Side-chain swaps in a minibinder against an AAA domain-containing protein

Our target was an AAA domain-containing protein from Flavobacteriales, or possibly one domain of it. The site was a surface of loops, strands and a short stretch of helix, where exposed hydrophobic side chains lay among lysines and an arginine.

The target sequence: MKKAIIIKGKQHAGKSTTIREVCKRLNPQKIYILNTDEKKLEQEKIEKICNNIYLISVKDKWILVFAGSPTELKINISFAIEVCIELEIDISFMLVSTRSFERKKNFNTYEKLKDKGYNIIDTILINKIEQENFEETEEWEERIEKIINTIKQNLNI

The starting binder, 91 residues long: MEYTVENLKELVEKILNSKEALEKFGEEGIKIFEKFFDALGKDEKIKDEDDFAYFADLMADLEEALVKQDKEGAREAIRKIEEAYEKVLSQ

Backbone model:
Amino acid sequence: MKKAIIIKGKQHAGKSTTIREVCKRLNPQKIYILNTDEKKLEQEKIEKICNNIYLISVKDKWILVFAGSPTELKINISFAIEVCIELEIDISFMLVSTRSFERKKNFNTYEKLKDKGYNIIDTILINKIEQENFEETEEWEERIEKIINTIKQNLNI
Amino acid sequence: MEYTVENLKELVEKILNSKEALEKFGEEGIKIFEKFFDALGKDEKIKDEDDFAYFADLMADLEEALVKQDKEGAREAIRKIEEAYEKVLSQ
């Protein structure tokens, strides 16, 4: 059973920062950068999650994480999934950031996920939180908790 | 429903003219807007990549404005979408 959440927003809406905090609160056992060019895993620190592709392990389940949109990363989602298959990594869940509307016709994140058999169970639109101390706001906490709860419910964790 | 620029404007106007519809704009409305954008992506009259990118930016502005209940922002975004589409049709 393959499920995905899409985090959508405009450039600078805080997609990668949101995903970093979600990943931190999931308290993963393992964290890797997925190097698609070399088809290997590179260890990384959770505090350094940014515009890249990651694999994290939470309670023995793998989550494939696009912490930047496919157009920003210039990486085909289908290819990243195929690399995981070649590495014999069974993806239980995907957390994918995307622009609200991709500026190129052939970068349809929804279609590519569906073509790979992923059920998109939620699409969460985020907007830039204008407060300088945005991580201390109620809006921030509600955003993070909503995503965390959705992931936990769908992974039974 | 046919996912045209004209019908997008009609939908946006219905949302903006109903306090309840605007306050409840969320997941279902976002999914409908994806369908309108899919239709724009299949529109053979939009030949220029820069024109398509502009529609993408305007759709994002429209969606954000509706989520924030920013009526003037939403009206401006839909006006710009109509204007851009009329220019495409005149070429």

All the structures and outcomes here were predicted by a model, and none was tested by experiment.

The binder met the site mainly through helices 3 and 4. It gathered several side chains around target F101 and formed salt bridges with target K8, K10 and R103. Each trial made its swaps in the incumbent, the best binder design up to that point.

Trial 1. We began with A53K/A60F in helix 4, where A53 rested against target R103 and A60 grazed target K10, S100 and F101. The predicted outcome for binding was a large loss, and the starting design stayed. The variant could not be placed on the target with confidence. Lysine may have repelled the arginine, or either larger side chain may have crowded the interface.

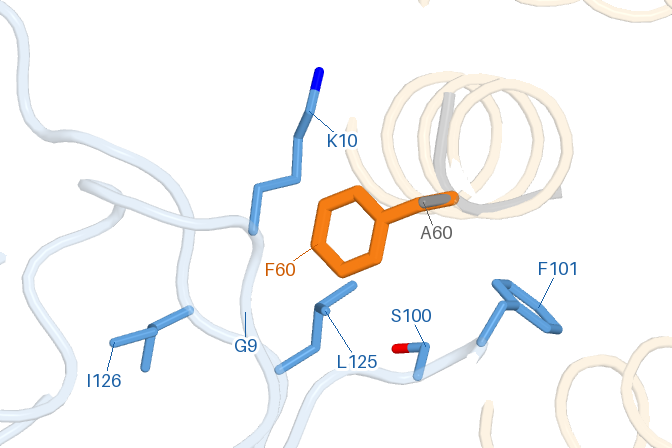
A60F near target K10, S100 and F101, with the old side chain gray, the new one orange and target residues blue. These views use one predicted model apiece and draw its polar contacts as dashes; the discussion ignores those that don't recur across predictions.

Trial 2. E27H, in helix 3, replaced a glutamate lying near another negative charge, target D122. The new sequence was predicted to bind about as tightly as the incumbent and was set aside. H27 formed a hydrogen bond with target D122, while binder E34 lost its packing against target F101. Any benefit from easing the repulsion was perhaps small, or offset by that loss.

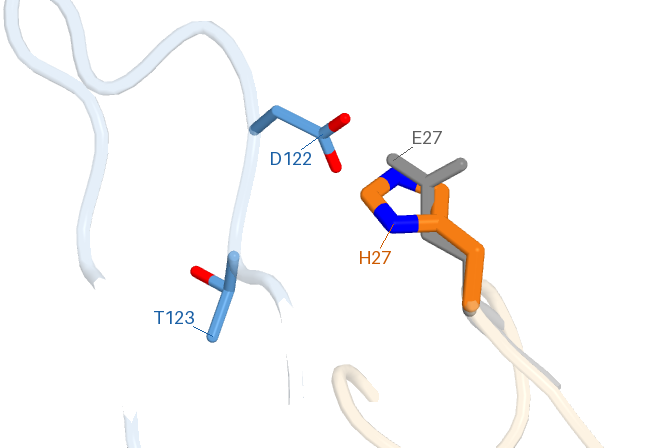
E27H beside target D122 and T123.

Trial 3. I30M changed a helix 3 isoleucine that leaned on target L125. Taken alone, it looked likely in the model to bind about as tightly as the incumbent, which stayed. Methionine reached the same leucine, although binder E63 no longer did. In this setting, one hydrophobic side chain seemed able to stand in for the other.

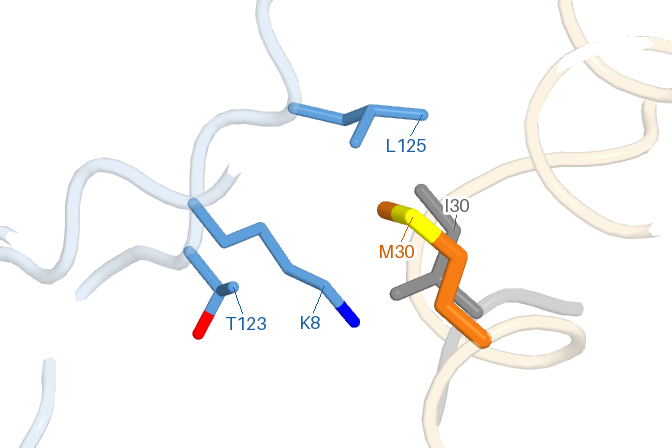
I30M with target K8, T123 and L125.

Trial 4. A53L enlarged the helix 4 alanine that touched target R103. Predicted binding moved downward, and the swap was dropped. Leucine still met the arginine, and binder E27 gained contact with target D122, but binder A56 came away from target F101 and R103. The extra bulk probably propped this part of the helix off the surface.

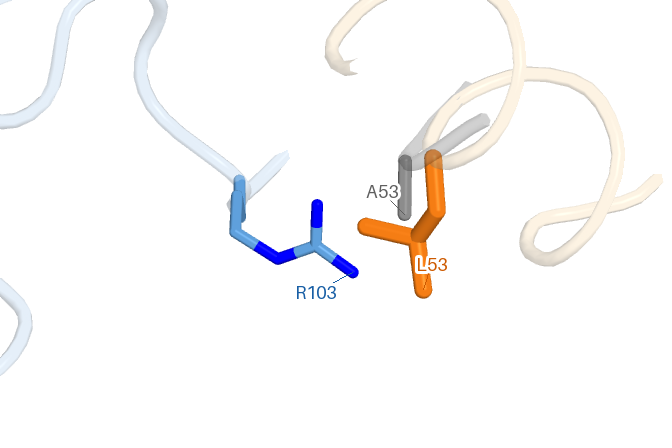
A53L next to target R103.

Trial 5. E27K/E63A reversed the helix 3 charge near target D122 and trimmed a helix 4 glutamate that formed a salt bridge with target K8 and lay against target F101 and L125. Compared with the incumbent, the computed result was a heavy loss, and neither swap was kept. No reliable bound arrangement emerged. Removing the charge and packing of E63 was a plausible cause, though the new lysine could have contributed.

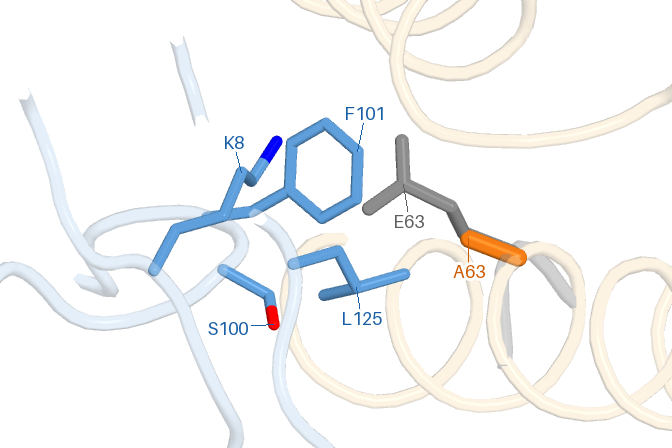
E63A with target K8, F101 and L125, the variant laid onto the earlier design's pose.

Trial 6. A53Y put an aromatic ring where the helix 4 alanine met target R103. This sequence was predicted to bind far more loosely and was discarded. The model could not settle on a complex. All three larger residues tried here had now appeared in poorer designs, suggesting that there was little room beside the arginine.

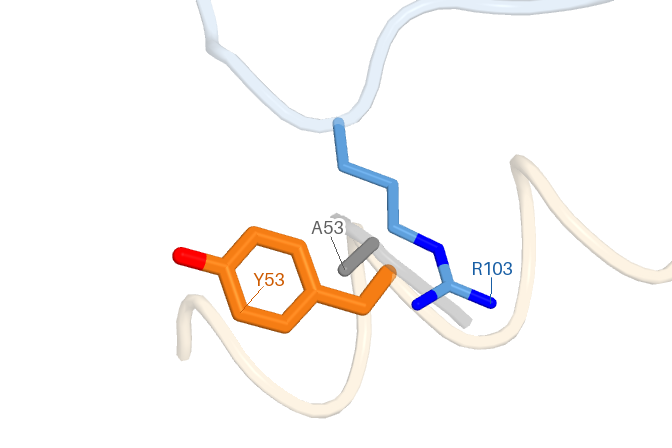
A53Y next to target R103.

Trial 7. E34Q/D38N turned two helix 3 acids into amides. E34 had formed a salt bridge with target K8 and touched target F101 and Y110, while D38 only brushed target N108. Taken together, the swaps were expected to tighten binding, and the variant became the incumbent. Q34 kept only the contact with Y110, and N38 made a hydrogen bond to N108. That bond, or the reduced negative charge, may have outweighed the lost salt bridge, but neither swap was tried separately.

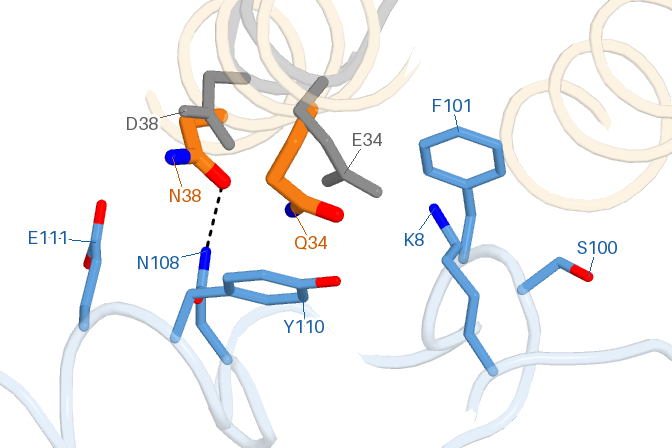
E34Q/D38N among target K8, F101, N108 and Y110.

Trial 8. I30M was tried on this new background, where the helix 3 isoleucine sat against target T123. Predicted binding went sharply downward, so isoleucine stayed. M30 contacted target L125, and binder E63 lost its contact with that leucine. The same arrangement had been harmless in trial 3, so these contacts did not explain the drop, although leaving T123 may have mattered.

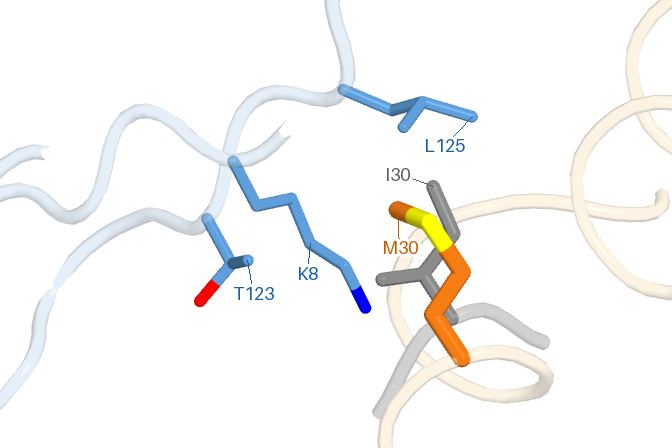
I30M shown with target K8, T123 and L125.

Trial 9. I46L altered a binder loop residue joined to target K105 by a backbone hydrogen bond. The modelled outcome for binding was a wash, and the incumbent remained. Leucine preserved the bond, presumably because a main-chain interaction depended little on how the side chain branched.

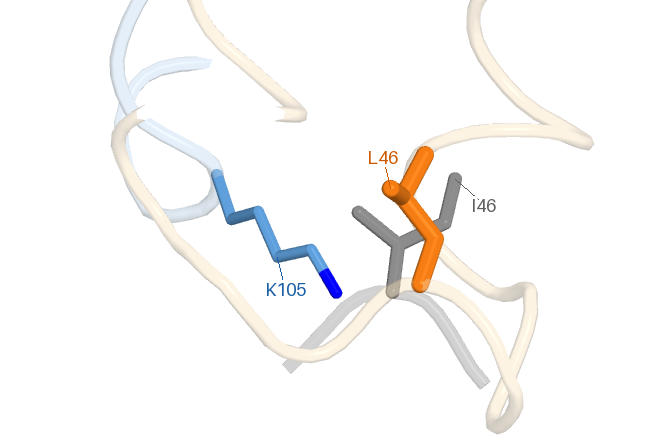
I46L beside target K105.

Trial 10. K31L replaced a helix 3 lysine that had no lasting contact with the target. The sequence carrying it was predicted to bind more tightly and took over as the incumbent. L31 settled against target Y110, and binder E27 no longer lay close to the negative charge of target D122. Covering the tyrosine ring with a nonpolar side chain probably helped, and reduced repulsion may have too.

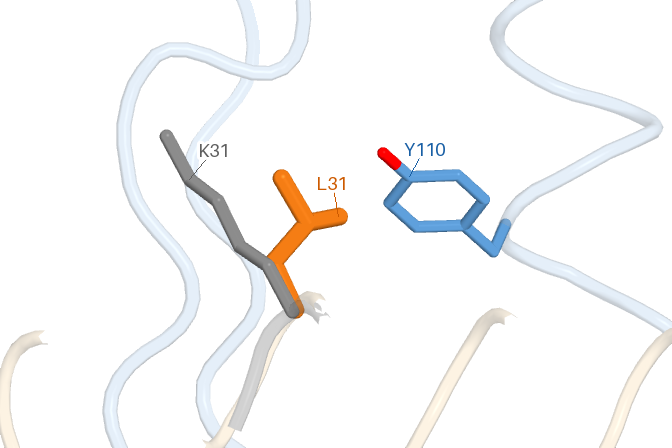
K31L beside target Y110.

Trial 11. I30M/F37Y changed two helix 3 residues: I30, now touching target T123 and L125, and F37, touching target F101 and E102. As a pair, they looked likely to weaken binding in the model and were not kept. Y37 retained its packing and added a hydrogen bond to the backbone of E102, while M30 held only T123. Elsewhere, binder Q34 reached target F101, but binder E27 again neared target D122, binder K42 lost a salt bridge with target E111, and binder E63 left target L125. The added contacts apparently did not repay those costs.

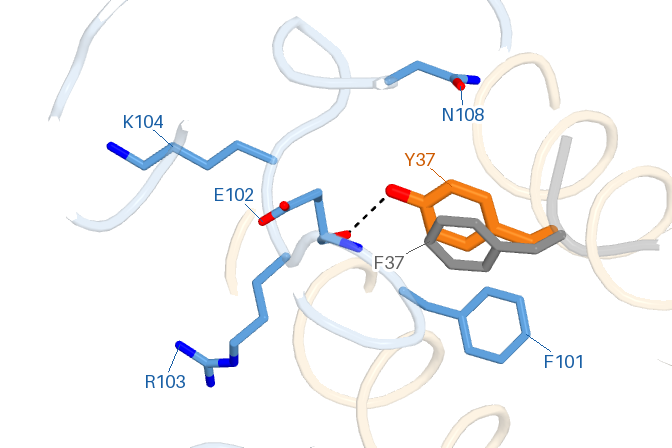
F37Y with target F101, E102 and their neighbours.

Trial 12. F37M exchanged the helix 3 ring lying on target F101 and E102 for a flexible chain. The direction of predicted binding was steeply downward, and phenylalanine stayed. M37 touched only F101. Binder Q34 also gained contact with that residue, but binder L31 lost target Y110. The broad, rigid ring may have both covered the target loop and positioned the rest of the helix.

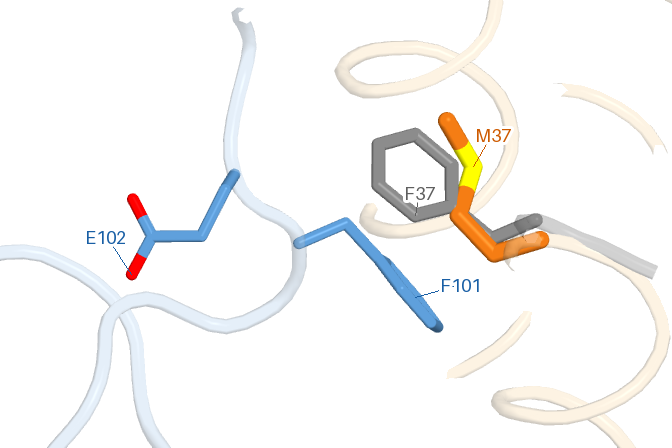
F37M beside target F101 and E102.

Trial 13. E27H/I30M combined two helix 3 swaps. By now E27 had no stable target partner, and I30 lay on target T123 and L125. The computed outcome for binding was a gain, and both swaps entered the incumbent. H27 nestled along target I120 through T123, hydrogen bonding to the backbones of I120, I121 and T123 and to the T123 side chain. M30 also touched T123. Binder E63 traded packing on target L125 for packing on target K8, and binder E64 lost its packing against target K10. The histidine's bonds offered an attractive explanation, but neither swap had helped alone on earlier backgrounds, so the gain may have needed the pairing, the intervening swaps or both.

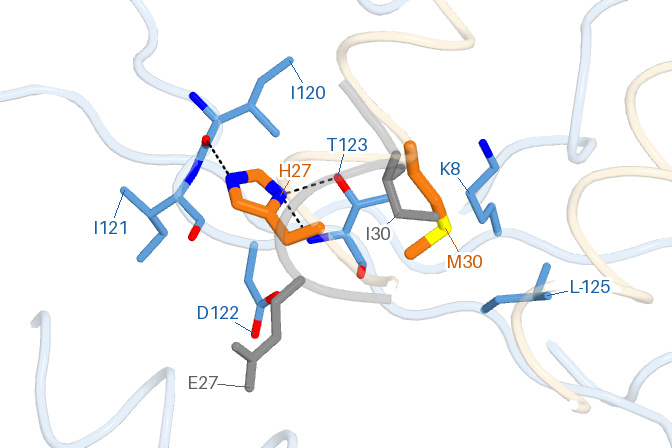
E27H/I30M with target I120 through T123 and L125, the earlier binder laid onto the variant's pose.

Trial 14. D43S/E63Y changed a loop aspartate that skimmed target K105 and the helix 4 glutamate that paired with target K8 and touched target F101. This sequence was predicted to bind much more loosely, and the incumbent held. No dependable complex was found. As in trial 5, losing E63 was the likelier cause, since neither alanine nor tyrosine could supply its charge, but a second swap again left room for doubt.

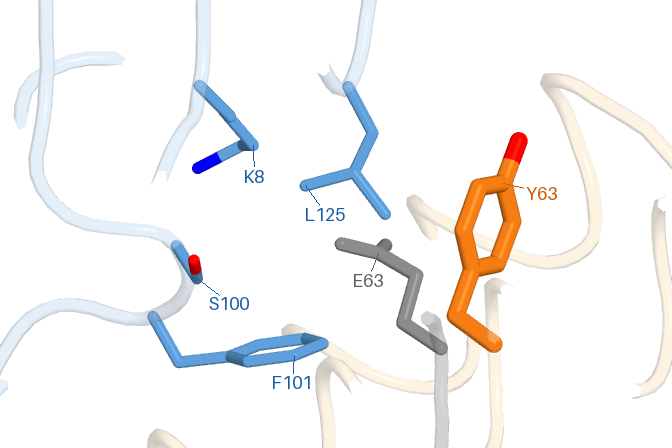
E63Y among target K8, S100, F101 and L125.

Trial 15. H27P/F37Y, in helix 3, replaced the histidine bonded along target I120 through T123 and the phenylalanine against target F101 and E102. Taken together, the swaps were expected to loosen binding, and both were dropped. P27 scarcely reached target D122 and T123, binder M30 left T123, and binder E63 lost its packing against target K8. Y37 again bonded to the backbone of target E102. Proline's inability to donate hydrogen bonds probably mattered, though tyrosine had now featured in two poorer designs.

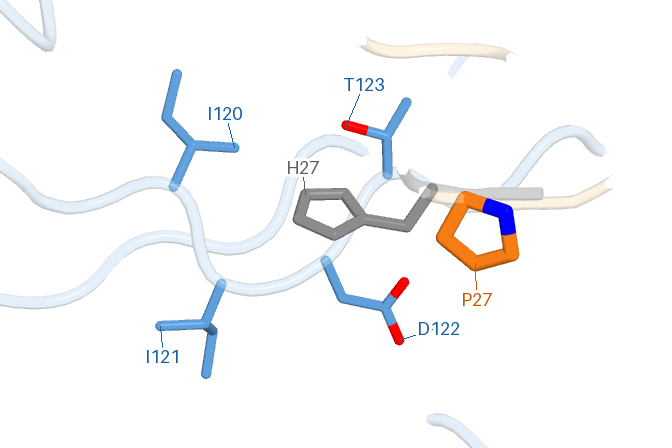
H27P beside target I120, I121, D122 and T123.

Trial 16. A56R/D61A, in helix 4, changed an alanine tucked against target F101 and R103 and an aspartate salt-bridged to target K10. Predicted binding fell a long way, and the incumbent stayed. R56 made only glancing contact with target S100 and F101, and A61 had no consistent partner. Binder F33 and Q34 gained contacts with the target's F101 loop, but binder H27, Q34 and F37 lost interactions with target I121, Y110 and E102, respectively. Crowding by arginine, loss of the salt bridge or both may have shifted the binder.

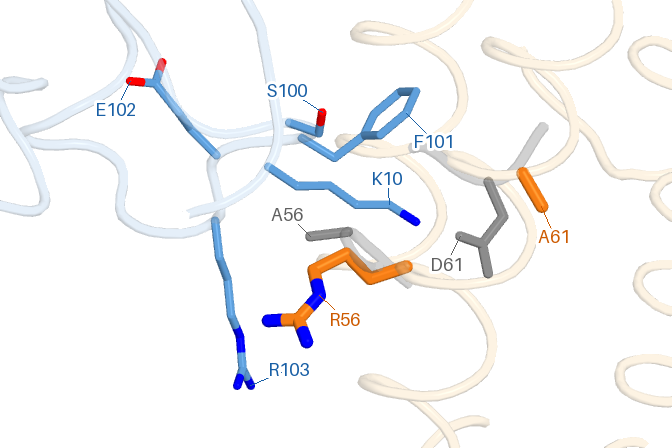
A56R/D61A with target K10, S100, F101 and R103.

The best design overall came from trial 13 and carried E27H/I30M/K31L/E34Q/D38N. It was predicted to bind far better than the start, with a confidently modelled interface.

Its sequence: MEYTVENLKELVEKILNSKEALEKFGHEGMLIFQKFFNALGKDEKIKDEDDFAYFADLMADLEEALVKQDKEGAREAIRKIEEAYEKVLSQ

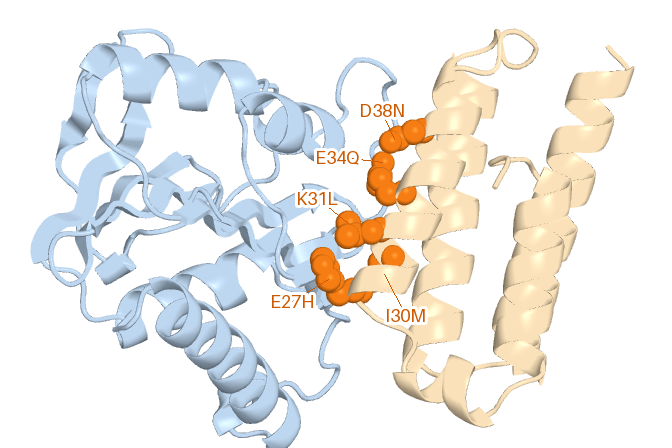
The whole final complex, with the target pale blue, the binder pale orange and the side chains that differ from the start as orange spheres.

So what did this target want from a binder? On helix 4, the predictions favored keeping the starting pattern. Acidic D57 faced target R103, D61 and E64 faced target K10, and E63 faced target K8. Small alanines at 53 and 56 appeared to allow a close approach, while hydrophobic F52, M59 and V67 covered target R103 through K105, F101 and L125, respectively. In the binder loop, position 46 accepted either isoleucine or leucine.

On helix 3, where every retained swap lay, the predictions favored phenylalanine at 37 against target F101 and E102, leucine at 31 and glutamine at 34 against target Y110, and asparagine at 38 bonding to target N108. With those in place, they favored histidine at 27 together with methionine at 30, near target T123. They argued against bulk at 53 and methionine at 37. Less certainly, because the evidence came from paired swaps, they argued against bulk at 56 or 60, proline at 27, tyrosine at 37 and removing the acids at 61 or 63. They also warned against assuming that a swap tolerated in one design, such as I30M, would be tolerated in the next.